Designing a nanobody against a bacterial NusG domain-containing protein

Target, a NusG domain-containing protein or one domain of it: MLRLTLGDKILIGGLLLLSLASYPLLRTLMTEGSQVQIETDGRIFQVVSLDVDQTIAVPGPLGATFVVIHAGAVHVSASPCHNKICVNTGEISYAGQMIVCVPNKVVVRVIGKQELPYDAVTQ

Starting nanobody, numbered sequentially rather than by an antibody scheme: QVQLQESGGGLVQPGGSLRLSCAASGLTGPVYLDSWYRQAPGKERELVATTTSDGSNIQYADSVKGRFTISRDNAKNTVSLQMNSLKPEDTAVYYCNLYEQIGRGFDEYWGQGTQVTVSS

Predicted structure:
């Protein structure tokens, strides 16, 4: 049987408290997106700020896909895809969310400010 | 009003070359994106090549990679498509497509089309 010393209990308790305290803070800081990464055919087309309202025309094999950034959120307003899956996805605004237009090979990904360097290195 | 004028089409033998040009006039804002589409008889229109106005992102259809080159002269607002090693399958009407940036949005324009025929 394993016996826990007082030092072990303090260490375990300390790690649990750090985990519990860090989770709500990280969720608050990391749940809101700061940038939109737009990819075509597996390559980055543009990375833009969620804070700047704009419309981006993204080229694709079927035609242009229109990506709209408004009020800290992004959505696809029009796409040449028949099933309208990416248009019907609606708005995304939190880091890690994405909209995918498979037939037009467009991916719209919301990324957090501190996650951008990590994702940019792998791409 | 904005007008796109394609030129450079014609009849050419297989293995030949053509250079298409599309000149834009009447623009009130900067060009954002230029593309060439083509439509063969009985087929849907397809993207051939596209470029951003600064040349930072250029894409080609798989069927034309290595044979076609898109380029843009920003001073003349003219986009060109150099077509080499032409095949009968390249026979189509070629259309210039342009997106002009107007404020926070885009206006889309199409040319009338120019016929390219590859036949012996």
């Amino acid at each position: 049987m394993l016996r826990l010393t007082l030092g072990d209990k303090i260490l375990i308790g300390g790690l649990l408290l750090l985990s519990l305290a860090s989770y709500p803070l990280l969720r608050t800081l990391m749940t809101e997106g700061s940038q939109v990464q737009i990819e075509t055919d597996g390559r980055i087309f543009q990375v833009v700020s969620l804070d700047v309202d704009q419309t981006i025309a993204v080229p694709g094999p079927l035609g242009a896909t229109f990506v709209v950034i408004h009020a800290g959120a992004v959505h696809v307003s029009a796409s040449p895809c028949h099933n309208k899956i990416c248009v019907n996805t609606g708005e995304i605004s939190y880091a890690g969310q994405m909209i995918v237009c498979v037939p037009n090979k467009v991916v719209v990904r919301v990324i957090g400010k501190q996650e951008l360097p990590y994702d940019a290195v792998t791409q | 009003q904005v007008q796109l004028q394609e030129s450079g089409g014609g009849l050419v033998q297989p293995g030949g070359s053509l250079r298409l040009s599309c000149a834009a006039s009447g623009l009130t804002g900067p060009v954002y994106l230029d593309s060439w589409y083509r439509q063969a008889p009985g087929k849907e229109r397809e993207l051939v090549a596209t470029t951003t106005s600064d040349g930072s992102n250029i894409q080609y259809a798989d069927s034309v990679k290595g044979r076609f080159t898109i380029s843009r002269d920003n001073a003349k607002n003219t986009v060109s498509l150099q077509m080499n090693s032409l095949k009968p399958e390249d026979t189509a009407v070629y259309y210039c497509n342009l997106y002009e940036q107007i404020g926070r949005g885009f206006d889309e324009y199409w040319g009338q089309g120019t016929q390219v025929t590859v036949s012996s």

All structures and binding effects described here are computed predictions, not laboratory measurements.

1. What does Y32L + Q59E + F106Y do to the starting nanobody, the initial reference? Binder Tyr32 touches target Ala57 and hydrogen-bonds to its backbone, Gln59 bonds to target Thr40, and Phe106 lies against target Thr55, Ile56 and Ala57. Result: The design is less likely to bind, by the model, and the reference stays. No reliable pose emerges. Leucine cannot make tyrosine's side-chain hydrogen bond, which may contribute.

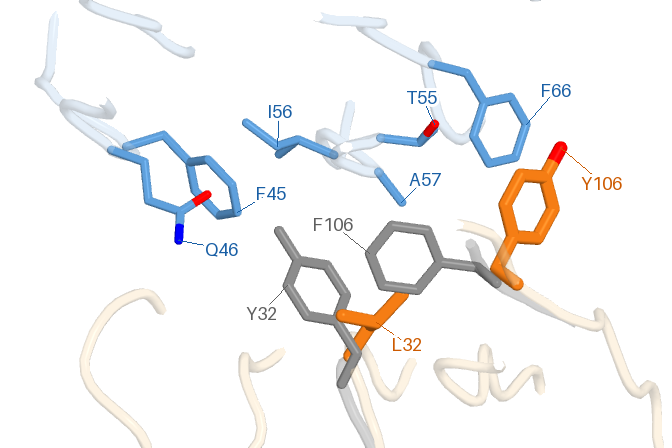
F106Y and Y32L overlaid on the reference pose, with old side chains gray, new ones orange and target residues, including Thr55, Ile56 and Ala57, blue. Each close-up shows one of several predicted models, with close polar atoms joined by dashes; a bond that most other predictions lack is treated as absent in the text.

2. How does Y32L + N57D fare? Binder Tyr32 bonds to the backbone of target Ala57, while binder Asn57 rests on target Phe45. Result: It comes out behind in the prediction and is dropped. The model cannot place it confidently. Losing the tyrosine ring may matter, as may putting a negative charge beside a nonpolar surface.

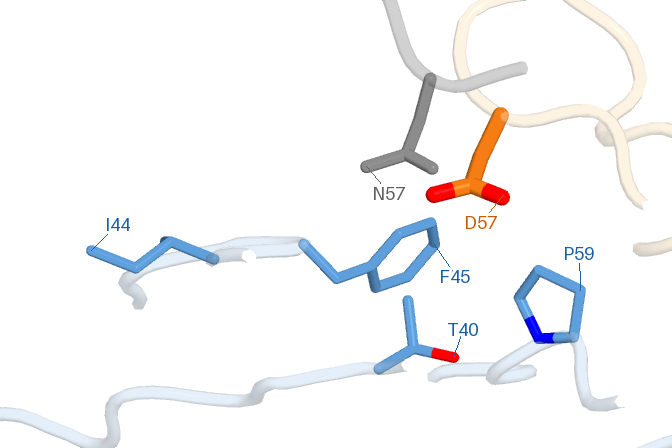
N57D beside target Thr40, Ile44, Phe45 and Pro59.

3. What follows from N57F + E108G? Binder Asn57, in CDR2, touches target Phe45, whereas Glu108, in CDR3, has no lasting target contact. Result: The pair is expected to enhance affinity greatly, and this design becomes the reference. Phe57 spreads across target Thr40, Arg43, Ile44 and Phe45. New hydrogen bonds join binder Tyr37 to the backbone of target Gly63, and the binder backbone at Ile58 and Arg104 to target Arg43 and Thr55, respectively. A broad ring plausibly covers these strands better than a small amide, though Gly108 may also contribute.

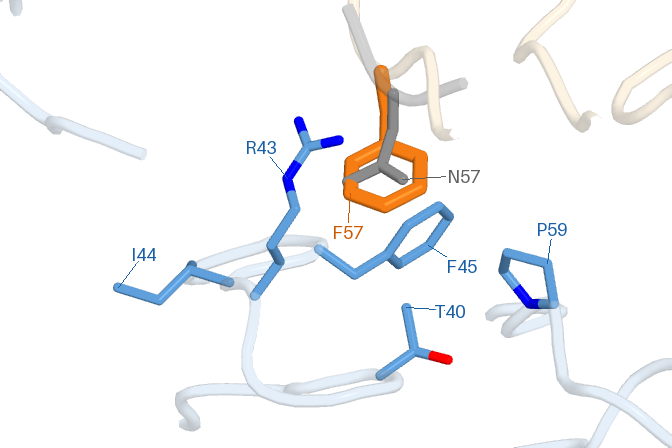
N57F among target Thr40, Arg43, Ile44 and Phe45.

4. How does F57M + I58D + F106T compare? Binder Phe57 covers the target's Phe45 patch, the Ile58 backbone bonds to target Arg43, and Phe106 contacts target Thr55, Ile56, Ala57 and Phe66. Result: The prediction puts it far behind the reference. Met57 misses target Ile44, Thr106 reaches only target Thr55, and binder Tyr37 loses its hydrogen bonds, although Asp58 keeps the backbone bond. Thinner nonpolar packing in both loops is a likely cause.

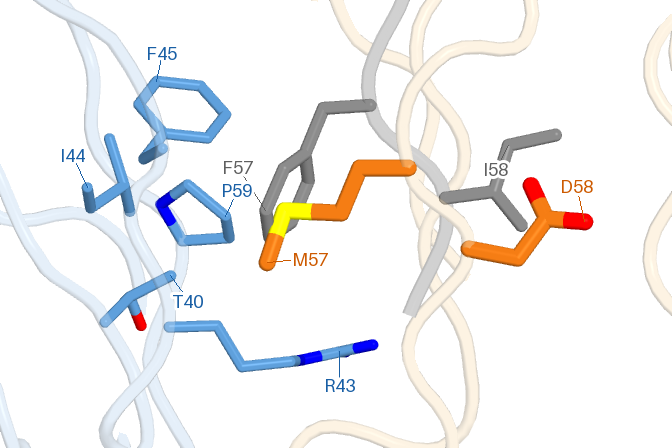
F57M and I58D near target Thr40, Arg43, Ile44 and Phe45.

5. What is the effect of F57L + Y99F + R104L + F106R? Binder Phe57 sits on the target's Phe45 patch. In CDR3, Tyr99 touches target Ala64 and Phe66 and bonds to the Ala64 backbone, the Arg104 backbone bonds to target Thr55, and Phe106 lies along the Thr55 strand. Result: These edits are predicted to destabilize the complex severely and are discarded. Without a dependable pose, one can only suspect the loss of rings at 57 and 106, with a charge now facing a largely nonpolar site.

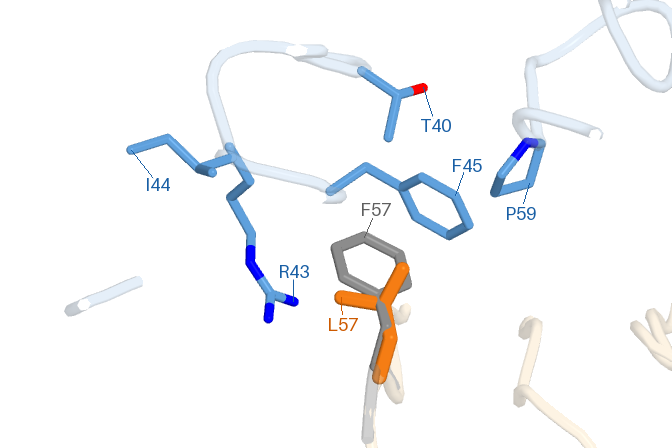
F57L overlaid on the reference pose near target Arg43, Ile44 and Phe45.

6. Where does L33F + I58V + F106Y land? Binder Leu33, in CDR1, touches target Pro59, the Ile58 backbone bonds to target Arg43, and Phe106 meets the target's Thr55 strand and Phe66. Result: By the model, it is far less likely to bind, so the reference holds. Phe33 adds target Ala57 and Val58, and Tyr106 bonds to the target Thr55 backbone. However, binder Val58 only grazes Arg43, and binder Tyr37 and Arg104 lose bonds to target Gly63 and Thr55. Extra bulk may disturb the surrounding fit.

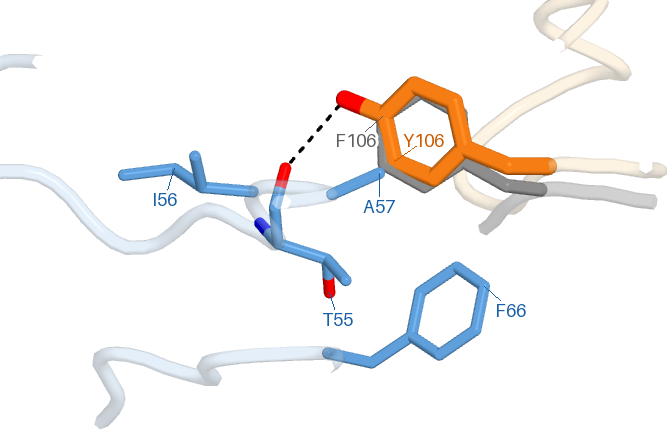
F106Y beside target Thr55, Ile56, Ala57 and Phe66.

7. What happens with F57A + Y99W? Binder Phe57 spans target Thr40, Arg43, Ile44 and Phe45, and Tyr99 lies against target Ala64 and Phe66. Result: The pair is expected to reduce affinity sharply and is not kept. Its placement is uncertain. Alanine probably leaves the patch uncovered, while tryptophan may crowd its site.

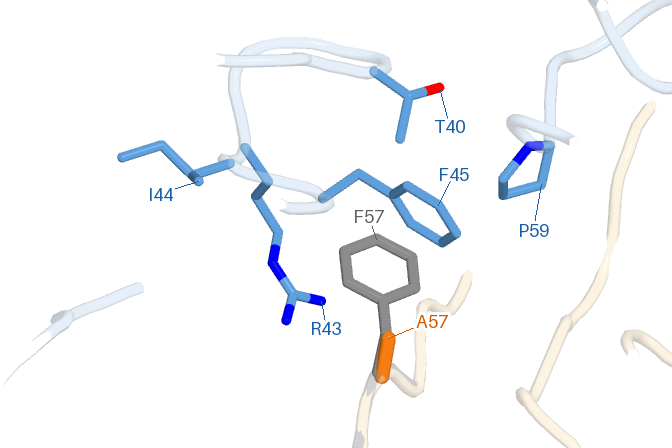
F57A overlaid on the reference pose near target Thr40, Arg43 and Phe45.

8. How does the model judge V31I + T52Y + F57Q + R104S? Binder Val31 makes no consistent contact, Thr52 and Phe57 both touch target Phe45, and the Arg104 backbone bonds to target Thr55. Result: The design comes out far behind in the prediction and is set aside. The nanobody shifts, with Tyr52 bonding to the backbone of target Ala57, while Ile31, Gln57 and Ser104 find no stable partner. Removing the ring at 57 while enlarging 52 may dislodge CDR2.

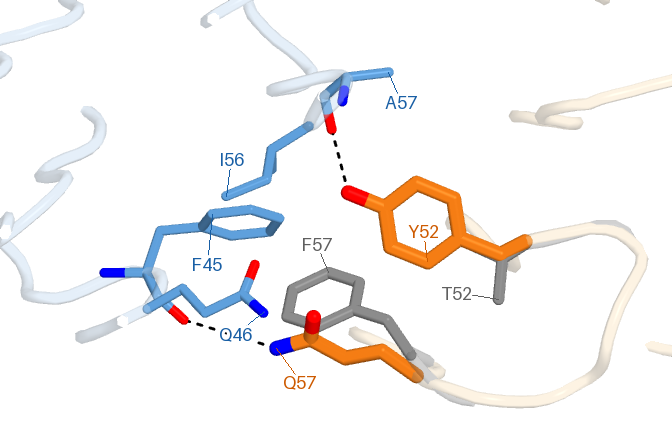
F57Q and T52Y near target Phe45 and Ala57, with the old binder overlaid on the new pose.

9. What comes of T52R + Q59N + F106M? Binder Thr52 touches target Phe45, Gln59 leans on target Arg43, and Phe106 covers the target's Thr55 strand and Phe66. Result: The edits are predicted to stabilize the complex, giving a new reference. Arg52 stays on Phe45, Asn59 hydrogen-bonds to target Asp41 and Arg43, and Met106 touches only Thr55. Binder Leu47 gains a backbone bond with target Pro61, while binder Tyr37 and Tyr99 lose bonds to target Gly63 and Ala64. The shorter amide, both donor and acceptor, may suit the charged pair, but no edit is isolated.

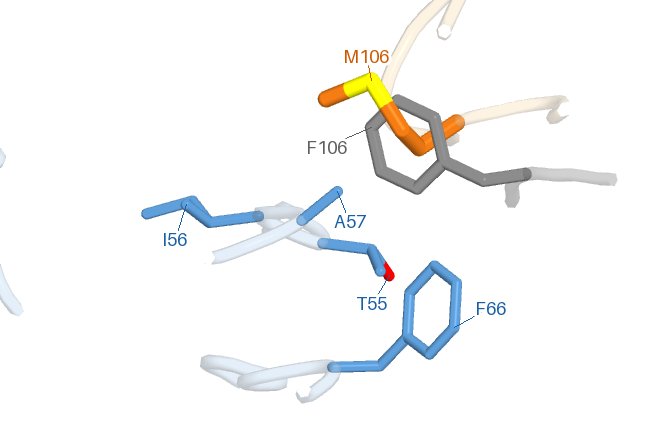
F106M beside target Thr55, Ile56, Ala57 and Phe66.

10. How does R52N + F57N + R104S + M106F perform? Binder Arg52 and Phe57 share target Phe45, Arg104 touches target Asp53 and pairs backbones with target Thr55, and Met106 also meets Thr55. Result: It is much less likely to bind, by the model, and is rejected. No convincing arrangement appears. Small polar amides in CDR2 probably cover Phe45 poorly.

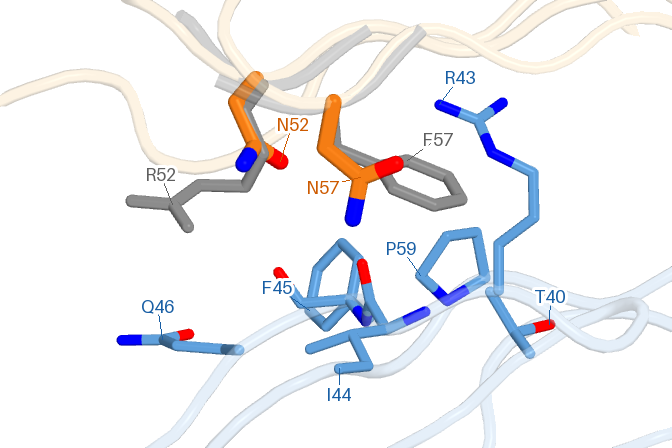
F57N and R52N overlaid on the reference pose near target Arg43, Phe45 and Gln46.

11. What does F57I + I58L change? Binder Phe57 occupies the target's Phe45 patch, and neighbouring Ile58 bonds through its backbone to target Arg43. Result: A large reduction in affinity is expected, leaving the reference in place. The model settles on no clear pose. Both edits preserve nonpolar character, suggesting that shape matters here: branched isoleucine may be a poor substitute for a flat ring, though Leu58 could share the blame.

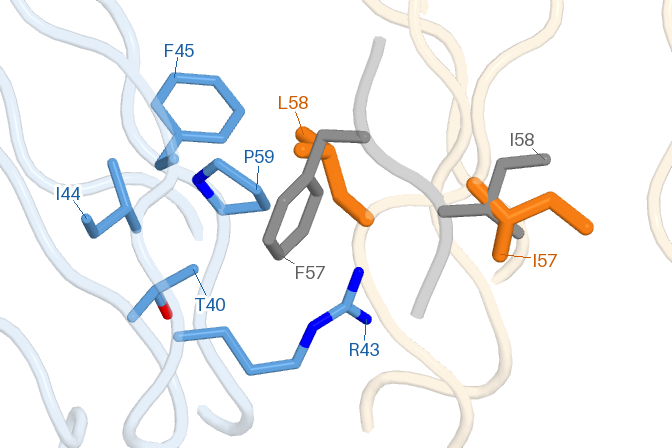
F57I and I58L overlaid on the reference pose near target Arg43, Ile44 and Phe45.

12. What is predicted for F57N + N59I + Y99L + R104S? Binder Phe57 covers the target's Phe45 patch, Asn59 bonds to target Asp41 and Arg43, Tyr99 contacts target Ala57, Ala64 and Phe66, and Arg104 meets target Asp53 and Thr55. Result: The combination is predicted to destabilize the complex greatly and is dropped. There is no trustworthy pose to inspect. Isoleucine cannot replace the amide's hydrogen bonds, and the missing rings probably cost packing.

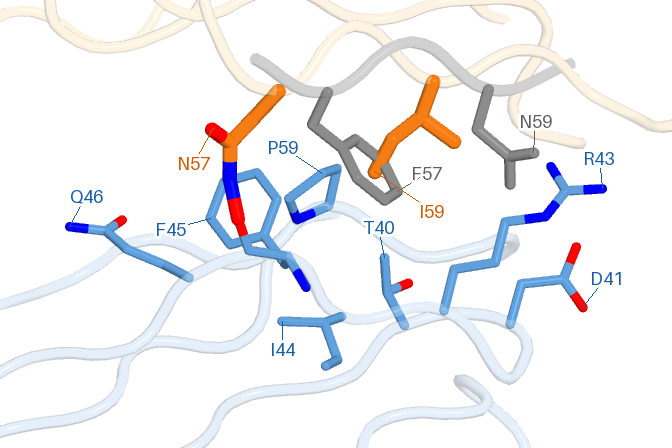
F57N and N59I overlaid on the reference pose near target Asp41, Arg43 and Phe45.

13. How does L33P + Y99F + M106F turn out? Binder Leu33 touches target Phe45 and Pro59, Tyr99 touches target Ala57, Ala64 and Phe66, and Met106 touches target Thr55. Result: It falls far behind in the prediction, and the reference is unchanged. The edited positions keep or extend their contacts, so these do not explain the drop. Elsewhere, binder Tyr32 leaves target Phe45, Tyr37 leaves target Gly63, and Leu47 loses its bond with target Pro61. Proline may distort the end of CDR1.

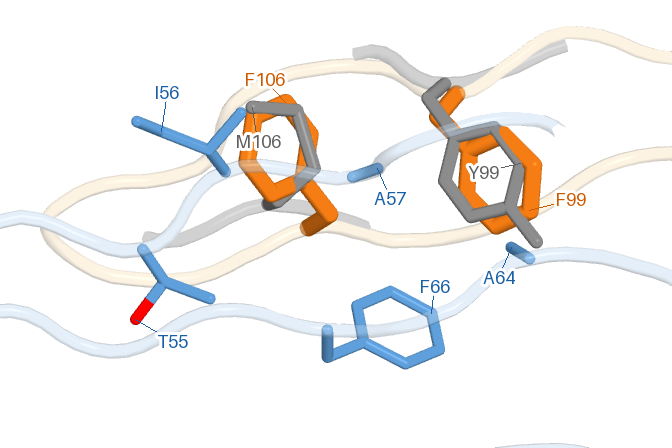
Y99F and M106F near target Thr55, Ala57, Ala64 and Phe66.

14. Where does R52T + F57I + R104T + M106F stand? Binder Arg52 and Phe57 rest on target Phe45, Arg104 meets target Asp53 and Thr55, and Met106 meets Thr55 too. Result: The model makes this design far less likely to bind, and it is discarded. Its pose is unresolved. Like design 11, it replaces Phe57 with isoleucine, again suggesting a need for the ring.

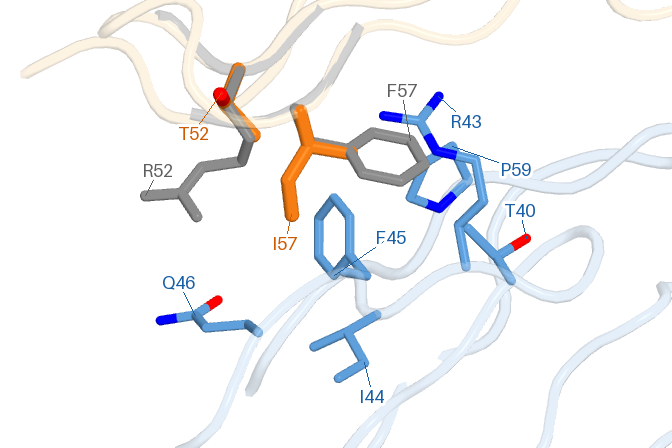
F57I and R52T overlaid on the reference pose near target Arg43, Phe45 and Gln46.

15. What does P30S + Y32F + Y99F + R104P do? Binder Pro30 has no regular partner, and Tyr32 touches target Phe45 and Ile56 and bonds to target Gln46. Binder Tyr99 contacts target Ala57, Ala64 and Phe66, and Arg104 meets target Asp53 and Thr55. Result: The design comes out ahead in the prediction and becomes the reference. Phe32 now packs against Gln46, and both rings retain their other partners. Pro104 gives up Asp53 but keeps the backbone bond with Thr55, while Ser30 remains uninvolved. The contacts offer no clear explanation, though the hydroxyls seem dispensable and proline may stiffen CDR3.

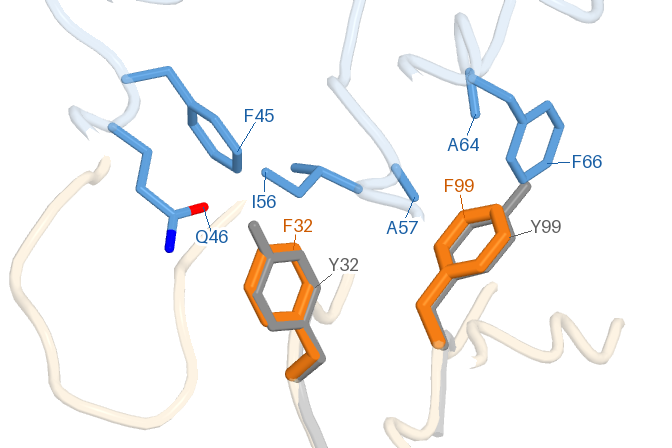
Y32F and Y99F near target Phe45, Gln46, Ile56, Ala64 and Phe66.

The best design overall is design 15, which also carries the edits of designs 3 and 9. Its interface is confidently modelled, and it comes out far ahead of the starting nanobody in the prediction.

Final nanobody: QVQLQESGGGLVQPGGSLRLSCAASGLTGSVFLDSWYRQAPGKERELVATTRSDGSFINYADSVKGRFTISRDNAKNTVSLQMNSLKPEDTAVYYCNLFEQIGPGMDGYWGQGTQVTVSS

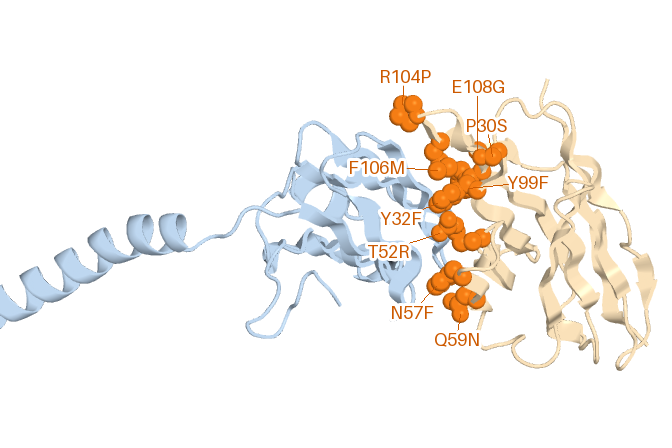
The whole final complex, with the target pale blue, the binder pale orange and side chains that differ from the start as orange spheres.

Against this target, the predictions favor nonpolar cover for the strands, bordered by hydrogen bonds. Binder Phe57 appears central, joined around target Phe45 by Phe32, Leu33 and Arg52. A phenylalanine or tyrosine at binder 99 suits target Ala64 and Phe66, and methionine or phenylalanine at 106 suits the target's Thr55 strand. A short amide at binder 59 fits target Asp41 and Arg43. Binder Tyr37 and Leu47 hold the target loop at Gly60 and Pro61, while binder 58 and 104 bond through their backbones.

The predictions disfavor every design that replaces Phe57 or Ile58, puts leucine at 32, or puts phenylalanine or proline at 33. Because edits always come in groups, these patterns remain inferences, with the most consistent one favoring a flat aromatic ring at binder position 57.